Mutating a nanobody against a DNA-binding response regulator

A helix leucine, touched by two of the starting nanobody's loops, marks this site on a DNA-binding response regulator from the Terrabacteria group. Every structure and outcome here is a computer prediction, not an experimental finding.

Target sequence, possibly a single domain: MTATLNGEEIALTTREFSILDRLLSYPKQVFSRAQLMDEFWDSADAGNLRAVDVYITKLRQKLADCMDFDIVTVRGIGYKVVPR

Starting nanobody: QVQLVESGGGSVQAGGSLRLSCAASGTISNINAMGWFRQAPGKEREGVAALATFANLAYYADSVKGRFTVSLDNAKNTVYLQMNSLKPEDTALYYCAAGRRLFALLRNADGWDYWGQGTQVTVSA

Backbone model:
Amino acid sequence: MTATLNGEEIALTTREFSILDRLLSYPKQVFSRAQLMDEFWDSADAGNLRAVDVYITKLRQKLADCMDFDIVTVRGIGYKVVPR
Amino acid sequence: QVQLVESGGGSVQAGGSLRLSCAASGTISNINAMGWFRQAPGKEREGVAALATFANLAYYADSVKGRFTVSLDNAKNTVYLQMNSLKPEDTALYYCAAGRRLFALLRNADGWDYWGQGTQVTVSA
Repeated sequence: MTATLNGEEIALTTREFSILDRLLSYPKQVFSRAQLMDEFWDSADAGNLRAVDVYITKLRQKLADCMDFDIVTVRGIGYKVVPR
Repeated sequence: QVQLVESGGGSVQAGGSLRLSCAASGTISNINAMGWFRQAPGKEREGVAALATFANLAYYADSVKGRFTVSLDNAKNTVYLQMNSLKPEDTALYYCAAGRRLFALLRNADGWDYWGQGTQVTVSA
């Protein structure tokens, strides 16, 4: 399974891909860190919500050339994708 | 409420190219993904390629990586599949699909909401 952005291959880990897919499937819907942690991390990692922030940062870096949507932080609530 | 019409299928010799088109019409505001599936005789339908309708972000099955390119013309609401370096194993009925979910659903046809009638691609040795 291979993803491309603007025709160029991008390397996404399974977890990065799953988070991006969830956000893109529900544009403008806010997903909390707890929601994303519950779905995409093992219970052994429960309570380490900062891991979600690290993955969002990685996604933003890998999608830096994307001009078609933004991953938006909704302060105090979570993250969403907003189409441009 | 969404209609998908495929075109561009046909016969070609191995190594050749074809370009499939899928025009979408109707109530398309909730469609976030468009893509292509295929079904060869005696095989299960498999995902080929898909893209987000609001981004230049695409996803491909490993079997077509580097040979097929999916693209979208937003002005015409038309998704294309450019198929290069075709092999006899690519022979199949190719279906256009549309849905809300992106990449995870390419492996599971049940998650796609709308389907075209299919266009035949035949690649001879």

Numbering is sequential along each chain rather than following an antibody scheme. In the starting model, the binder's CDR2 and CDR3 loops met at that leucine, target Leu24, while CDR2 and the adjoining framework formed backbone hydrogen bonds with target Thr2, Thr4 and Asn6. Each candidate was made from, and compared with, the best design so far, called the baseline.

1. Arg100→Thr shortened a CDR3 residue that grazed target Ser25. In the computational screen, it was predicted to leave binding about unchanged, and the baseline stayed. Thr100 made no steady contact, suggesting that the arginine had contributed little.

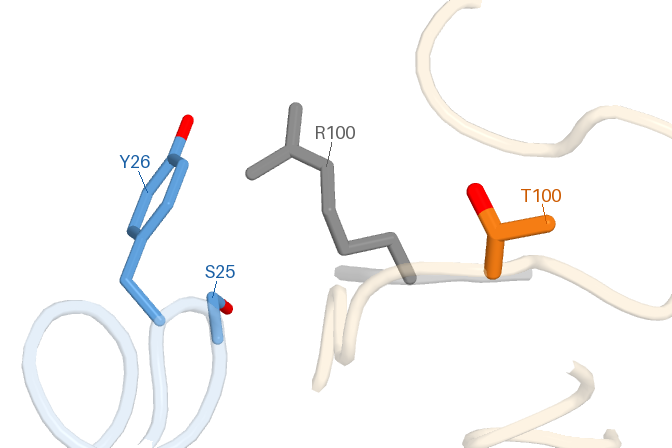
Arg100→Thr near target Ser25 and Tyr26, with the old side chain gray, the new one orange and target residues blue. These views use one predicted model apiece and draw its polar contacts as dashes; the discussion ignores those that don't recur across predictions.

2. Phe54→His and Leu57→Met in CDR2 came with Leu102→Ile in CDR3. Phe54 had rested on target Leu24 and Phe69, Leu57 had brushed nearby residues, and Leu102 had touched Leu24 and bonded to Asp21 through a backbone hydrogen bond. The candidate was a looser predicted binder and was dropped. It had no reliable pose, though polar histidine may have suited the hydrophobic patch poorly.

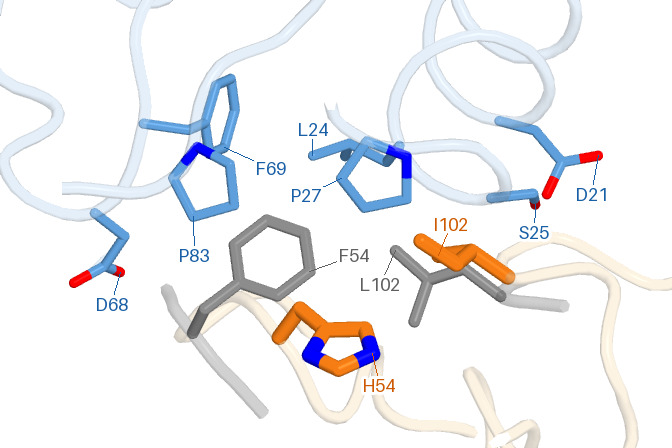
Leu102→Ile and Phe54→His near target Asp21, Leu24 and Phe69.

3. Arg100→Ile and Arg101→His removed two CDR3 charges, the first grazing target Ser25 and the second close to the like-charged target Arg22. With both applied, predicted binding stayed about flat, and neither was kept. His101 packed against and hydrogen-bonded to target Tyr26, but this contact and the likely relief of repulsion brought no net gain.

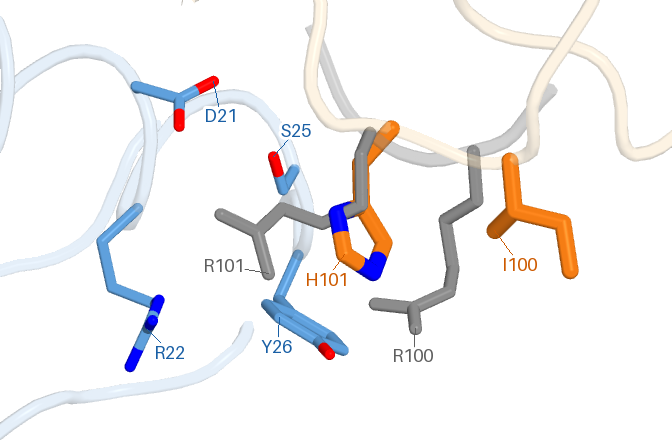
Arg101→His and Arg100→Ile near target Arg22, Ser25 and Tyr26.

4. Arg100→Pro and Phe103→Arg replaced CDR3 residues that had, respectively, skimmed target Ser25 and made a backbone hydrogen bond to Asp21. The pair was predicted to be roughly neutral and was not kept. No dependable pose emerged, so this is weak evidence that either mutation was tolerated.

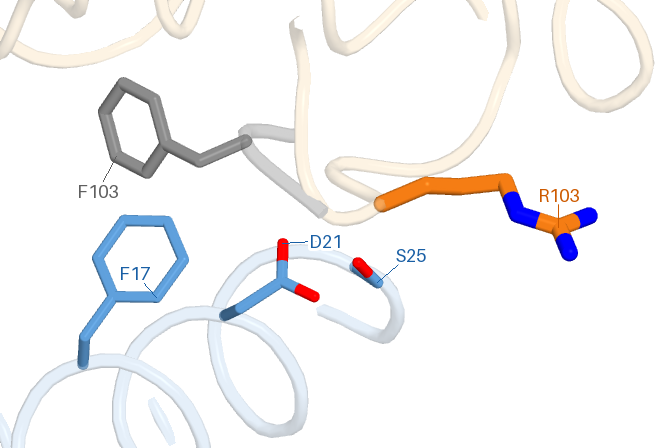
Phe103→Arg, laid onto the earlier design's pose, near target Phe17, Asp21 and Ser25.

5. Asn56→Val, Ala58→Thr and Tyr59→Trp altered CDR2. Asn56 had hydrogen-bonded to target Asn6 and Asp68, Ala58 had paired backbones with Thr4, and Tyr59 had lain against Met1. The trio was predicted to weaken binding and was discarded. The pose was uncertain; valine's lack of a hydrogen-bonding side chain is one possible cause.

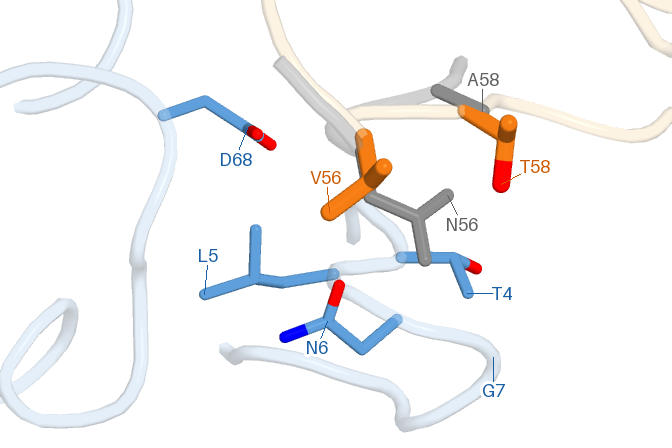
Asn56→Val and Ala58→Thr near target Thr4, Asn6 and Asp68.

6. Leu102→Val and Phe103→Leu shrank two CDR3 residues with backbone hydrogen bonds to target Asp21, the first also touching Leu24. The candidate was modelled to bind about as tightly as the baseline, which stood. Val102 contacted target Leu24 and Ser25, its backbone bond moving to Ser25, while Leu103 kept its bond and packed against Leu20 and Asp21. The smaller side chains apparently just redistributed the contacts.

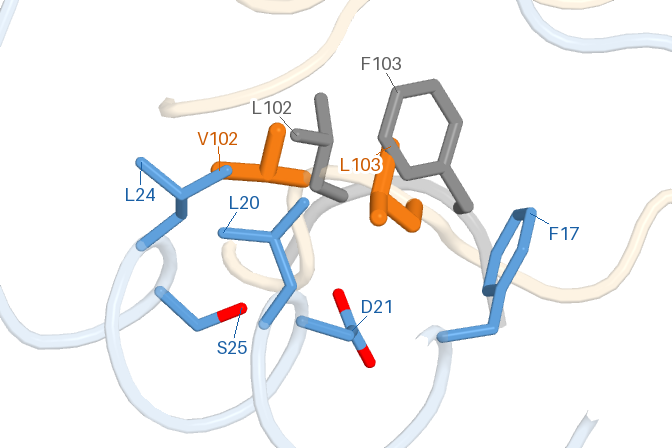
Phe103→Leu and Leu102→Val near target Leu20, Asp21, Leu24 and Ser25.

7. Ala55→Asn and Leu102→Tyr enlarged a CDR2 residue lying against target Asp68 and Phe69 and the CDR3 residue beside Asp21 and Leu24. Predicted binding went down, and the baseline remained. Either might have crowded the interface, but no trustworthy pose was available to show it.

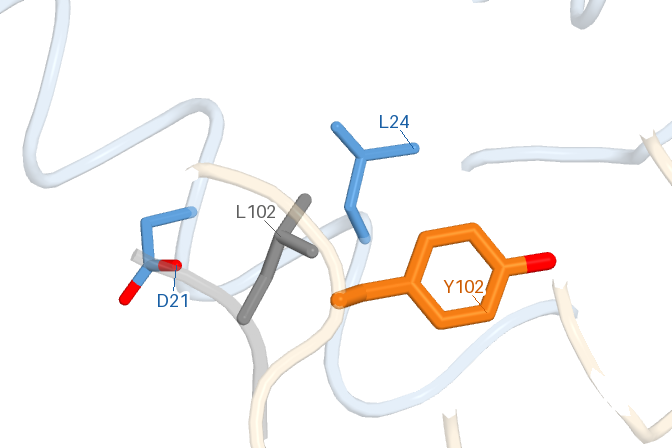
Leu102→Tyr near target Asp21 and Leu24.

8. Asn32→Thr changed a CDR1 residue that brushed target Leu24 and Ser25, and Leu105→Met a CDR3 residue with no steady contact. Together they were predicted to be beneficial and became the baseline. Thr32 remained peripheral, while Met105 reached target Phe17. Flexible methionine often fits well against aromatic rings, although the two mutations were not separated.

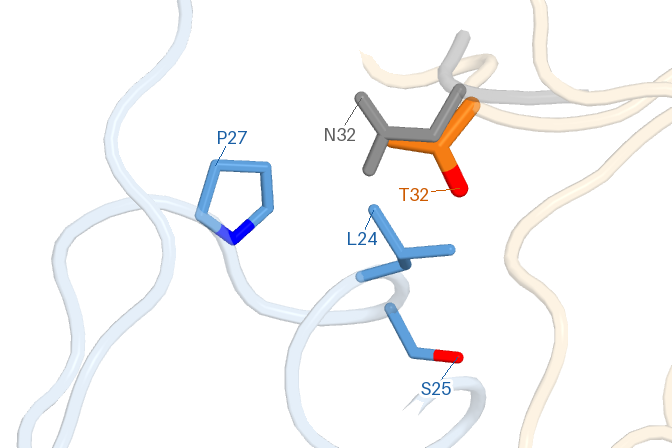
Asn32→Thr near target Leu24, Ser25 and Pro27.

9. Phe54→Tyr added a hydroxyl to the CDR2 ring, which now sat among target Leu24, Pro27, Phe69 and Pro83. The screen predicted essentially unchanged binding, and it was not adopted. Tyr54 hydrogen-bonded to the backbone of Leu24 but lost its packing with Pro27 and Phe69, perhaps an even trade.

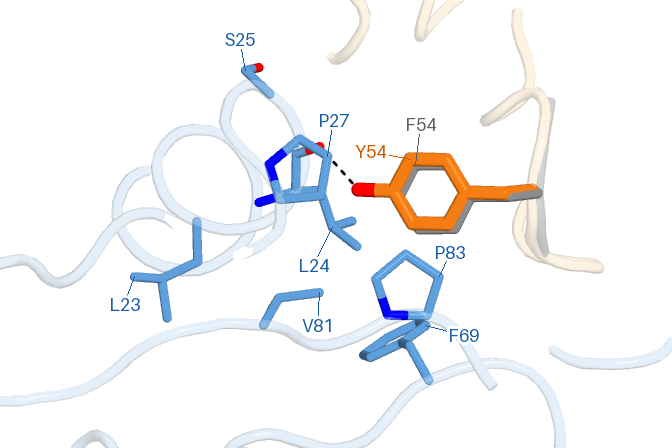
Phe54→Tyr among target Leu24, Pro27, Phe69 and Pro83.

10. Ala52→Val, Phe54→Tyr and Ala58→His came together in CDR2. Ala52 had made no steady contact, Phe54 had occupied the patch around target Leu24, and Ala58 had paired with Thr4. The candidate was a far tighter predicted binder and became the baseline. Tyr54 now held both the hydrogen bond and all four packing partners, Val52 grazed Leu24, and His58 kept the backbone pairing. Binder Leu57 and Arg101 gained contact with target Leu5 and Tyr26, respectively, as Arg100 left Tyr26. Since tyrosine alone had been neutral, its companions probably mattered, perhaps by settling the loop.

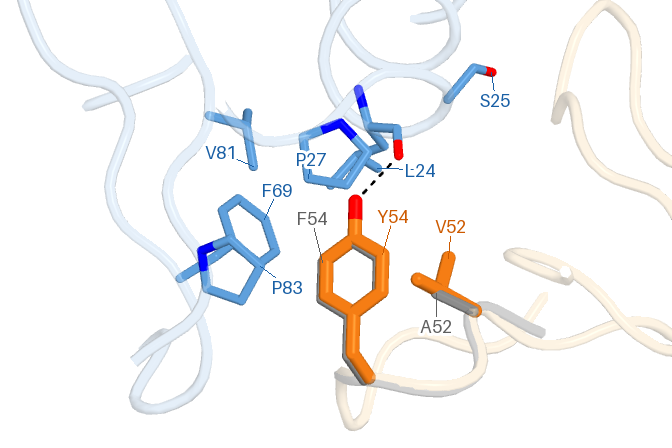
Phe54→Tyr and Ala52→Val near target Leu24, Pro27, Phe69 and Pro83.

11. Thr32→Asn, Tyr54→Phe and His58→Ala restored three original residues. Thr32 had skimmed the target, Tyr54 had bonded to Leu24, and His58 had paired with Thr4. Predicted binding fell, and the baseline held. Phe54 lacked the hydrogen bond and lost target Phe69, while the other two positions kept their contacts. Val52 was evidently not enough to sustain the gain.

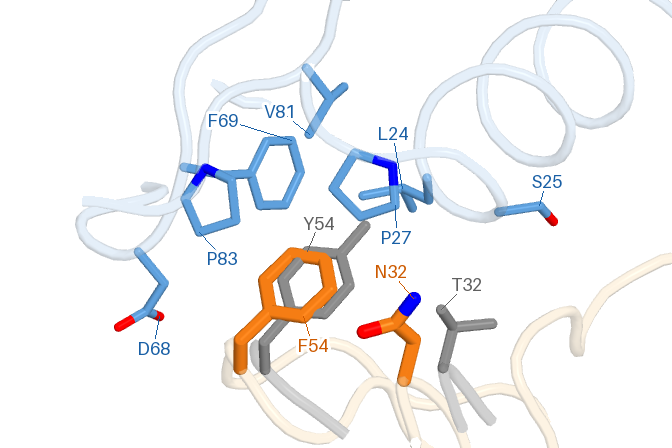
Tyr54→Phe and Thr32→Asn near target Leu24, Pro27 and Phe69.

12. Thr32→Asn was paired with Leu102→Gln. Thr32 had lightly touched target Leu24, Ser25 and Pro27, while Leu102 had packed against Asp21 and Leu24, with a backbone hydrogen bond to Ser25. The pair was predicted to be beneficial and was carried forward. Asn32 touched the same residues, and Gln102 kept only the backbone bond. Binder Phe103 gained packing with target Arg22 and Tyr26 and a backbone bond to Asp21, suggesting that CDR3 had resettled.

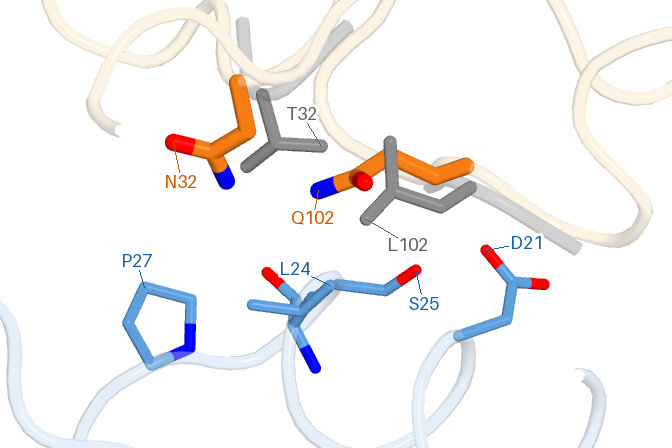
Leu102→Gln and Thr32→Asn near target Asp21, Leu24 and Ser25.

13. Gln102→Lys put a positive charge on the CDR3 residue with the backbone bond to target Ser25. It was predicted to strengthen binding and entered the baseline. Lys102 only brushed target Asp21, Ser25 and Tyr26, and binder Phe103 exchanged its recent contacts for packing with Ser25. The contacts do not explain the gain; attraction to Asp21 is possible, but no salt bridge appeared.

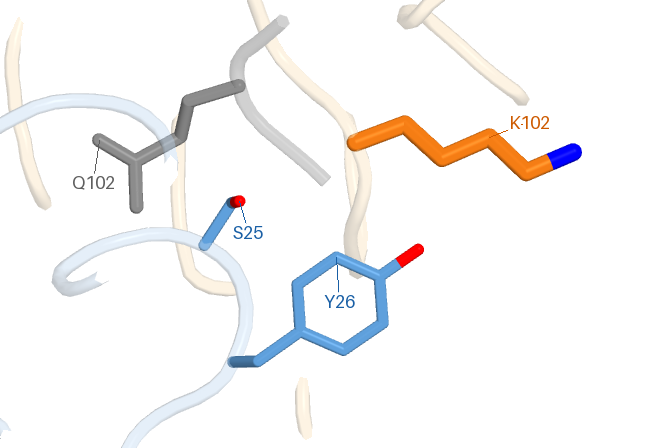
Gln102→Lys near target Ser25 and Tyr26, with the old binder laid onto the new pose.

14. Asn32→Glu and Tyr54→Asn replaced a CDR1 residue grazing target Ser25 and Pro27 and the CDR2 ring bonded to Leu24. The candidate was a far looser predicted binder and was dropped. Its pose was unresolved, but small, polar asparagine probably could not cover the hydrophobic patch; the glutamate may also have hurt.

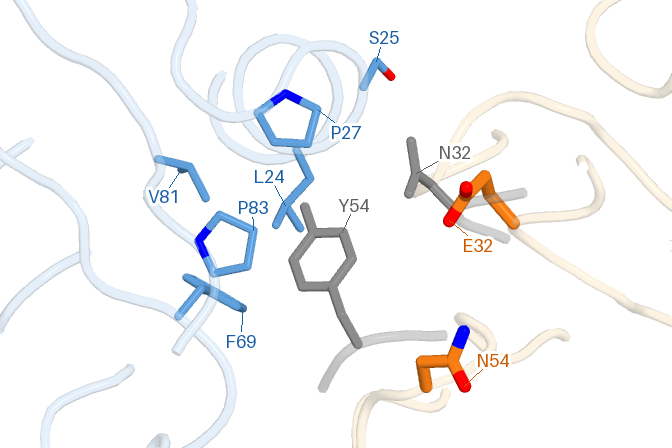
Tyr54→Asn and Asn32→Glu near target Leu24, Pro27 and Phe69.

15. Leu57→Val shortened a CDR2 residue lightly touching target Thr4, Ile10, Leu20, Leu24 and Phe69, while Arg101→Lys changed the CDR3 residue against Tyr26. Predicted binding dropped sharply, and neither was kept. Lys101 still met Tyr26, but Val57 no longer reached Ile10 or Leu20. Binder Tyr54, Ala104 and Met105 lost contact with target Phe69, Asp21 and Phe17, respectively. Leucine may have filled space that supported both loops, though the lysine could share the blame.

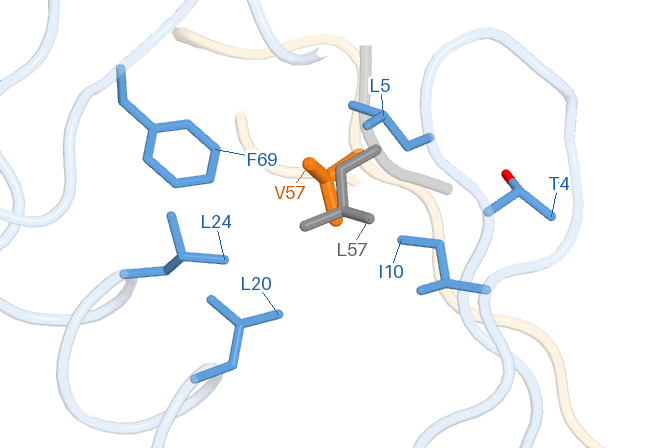
Leu57→Val among target Ile10, Leu20, Leu24 and Phe69.

16. Tyr54→Arg exchanged the CDR2 ring among target Leu24, Pro27, Phe69 and Pro83 for a charged chain. It was predicted to be strongly detrimental and was discarded. No reliable pose was found, but this lone mutation suggests that the nonpolar patch prefers an uncharged ring.

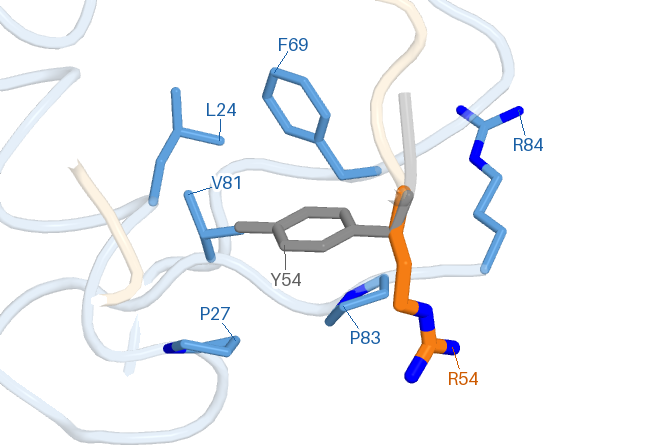
Tyr54→Arg, laid onto the earlier design's pose, near target Leu24, Phe69, Pro83 and Arg84.

17. Lys102→Leu restored the original CDR3 residue where lysine had brushed target Asp21, Ser25 and Tyr26. It was predicted to weaken binding, so lysine stayed. Leu102 packed against Leu24 and Ser25 and regained the backbone bond to Ser25, but binder Phe103, Met105 and Arg107 lost target Ser25, Phe17 and Met1, respectively. Closer local packing seemingly came at the rest of the loop's expense.

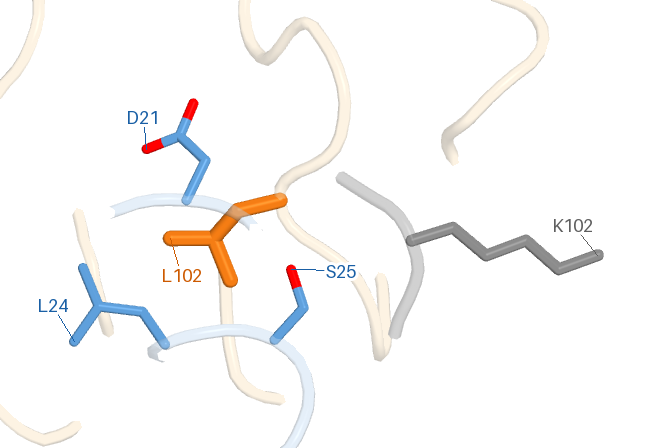
Lys102→Leu near target Asp21, Leu24 and Ser25, with the old binder laid onto the new pose.

The best design was candidate 13, carrying Ala52→Val, Phe54→Tyr, Ala58→His, Leu102→Lys and Leu105→Met. It had a confidently modelled interface and far stronger predicted binding than the start.

Final nanobody: QVQLVESGGGSVQAGGSLRLSCAASGTISNINAMGWFRQAPGKEREGVAALVTYANLHYYADSVKGRFTVSLDNAKNTVYLQMNSLKPEDTALYYCAAGRRKFAMLRNADGWDYWGQGTQVTVSA

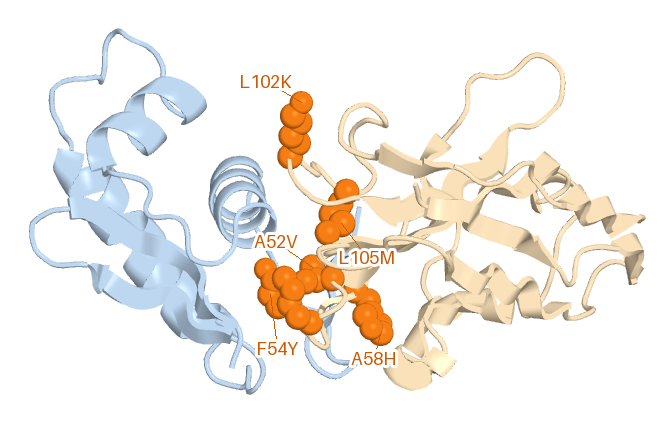
The final complex, with the target pale blue, the binder pale orange and side chains that differ from the start as orange spheres.

The predictions favored an aromatic ring at binder position 54 against target Leu24, Pro27, Phe69 and Pro83, preferably tyrosine accompanied by Val52 and His58. They favored retaining small Ala55, hydrogen-bonding Asn56 and space-filling Leu57, although these were only changed in combinations. Backbone pairing from binder positions 56, 58 and 60 and a salt bridge from binder Lys65 to target Glu9 also carried the modelled interface. In CDR3, they favored Arg101 against target Tyr26, Met105 against Phe17, and a long polar residue at 102, ideally lysine. They argued against arginine, and less directly asparagine or histidine, at 54, and against adding local packing at the cost of the neighboring loop's contacts.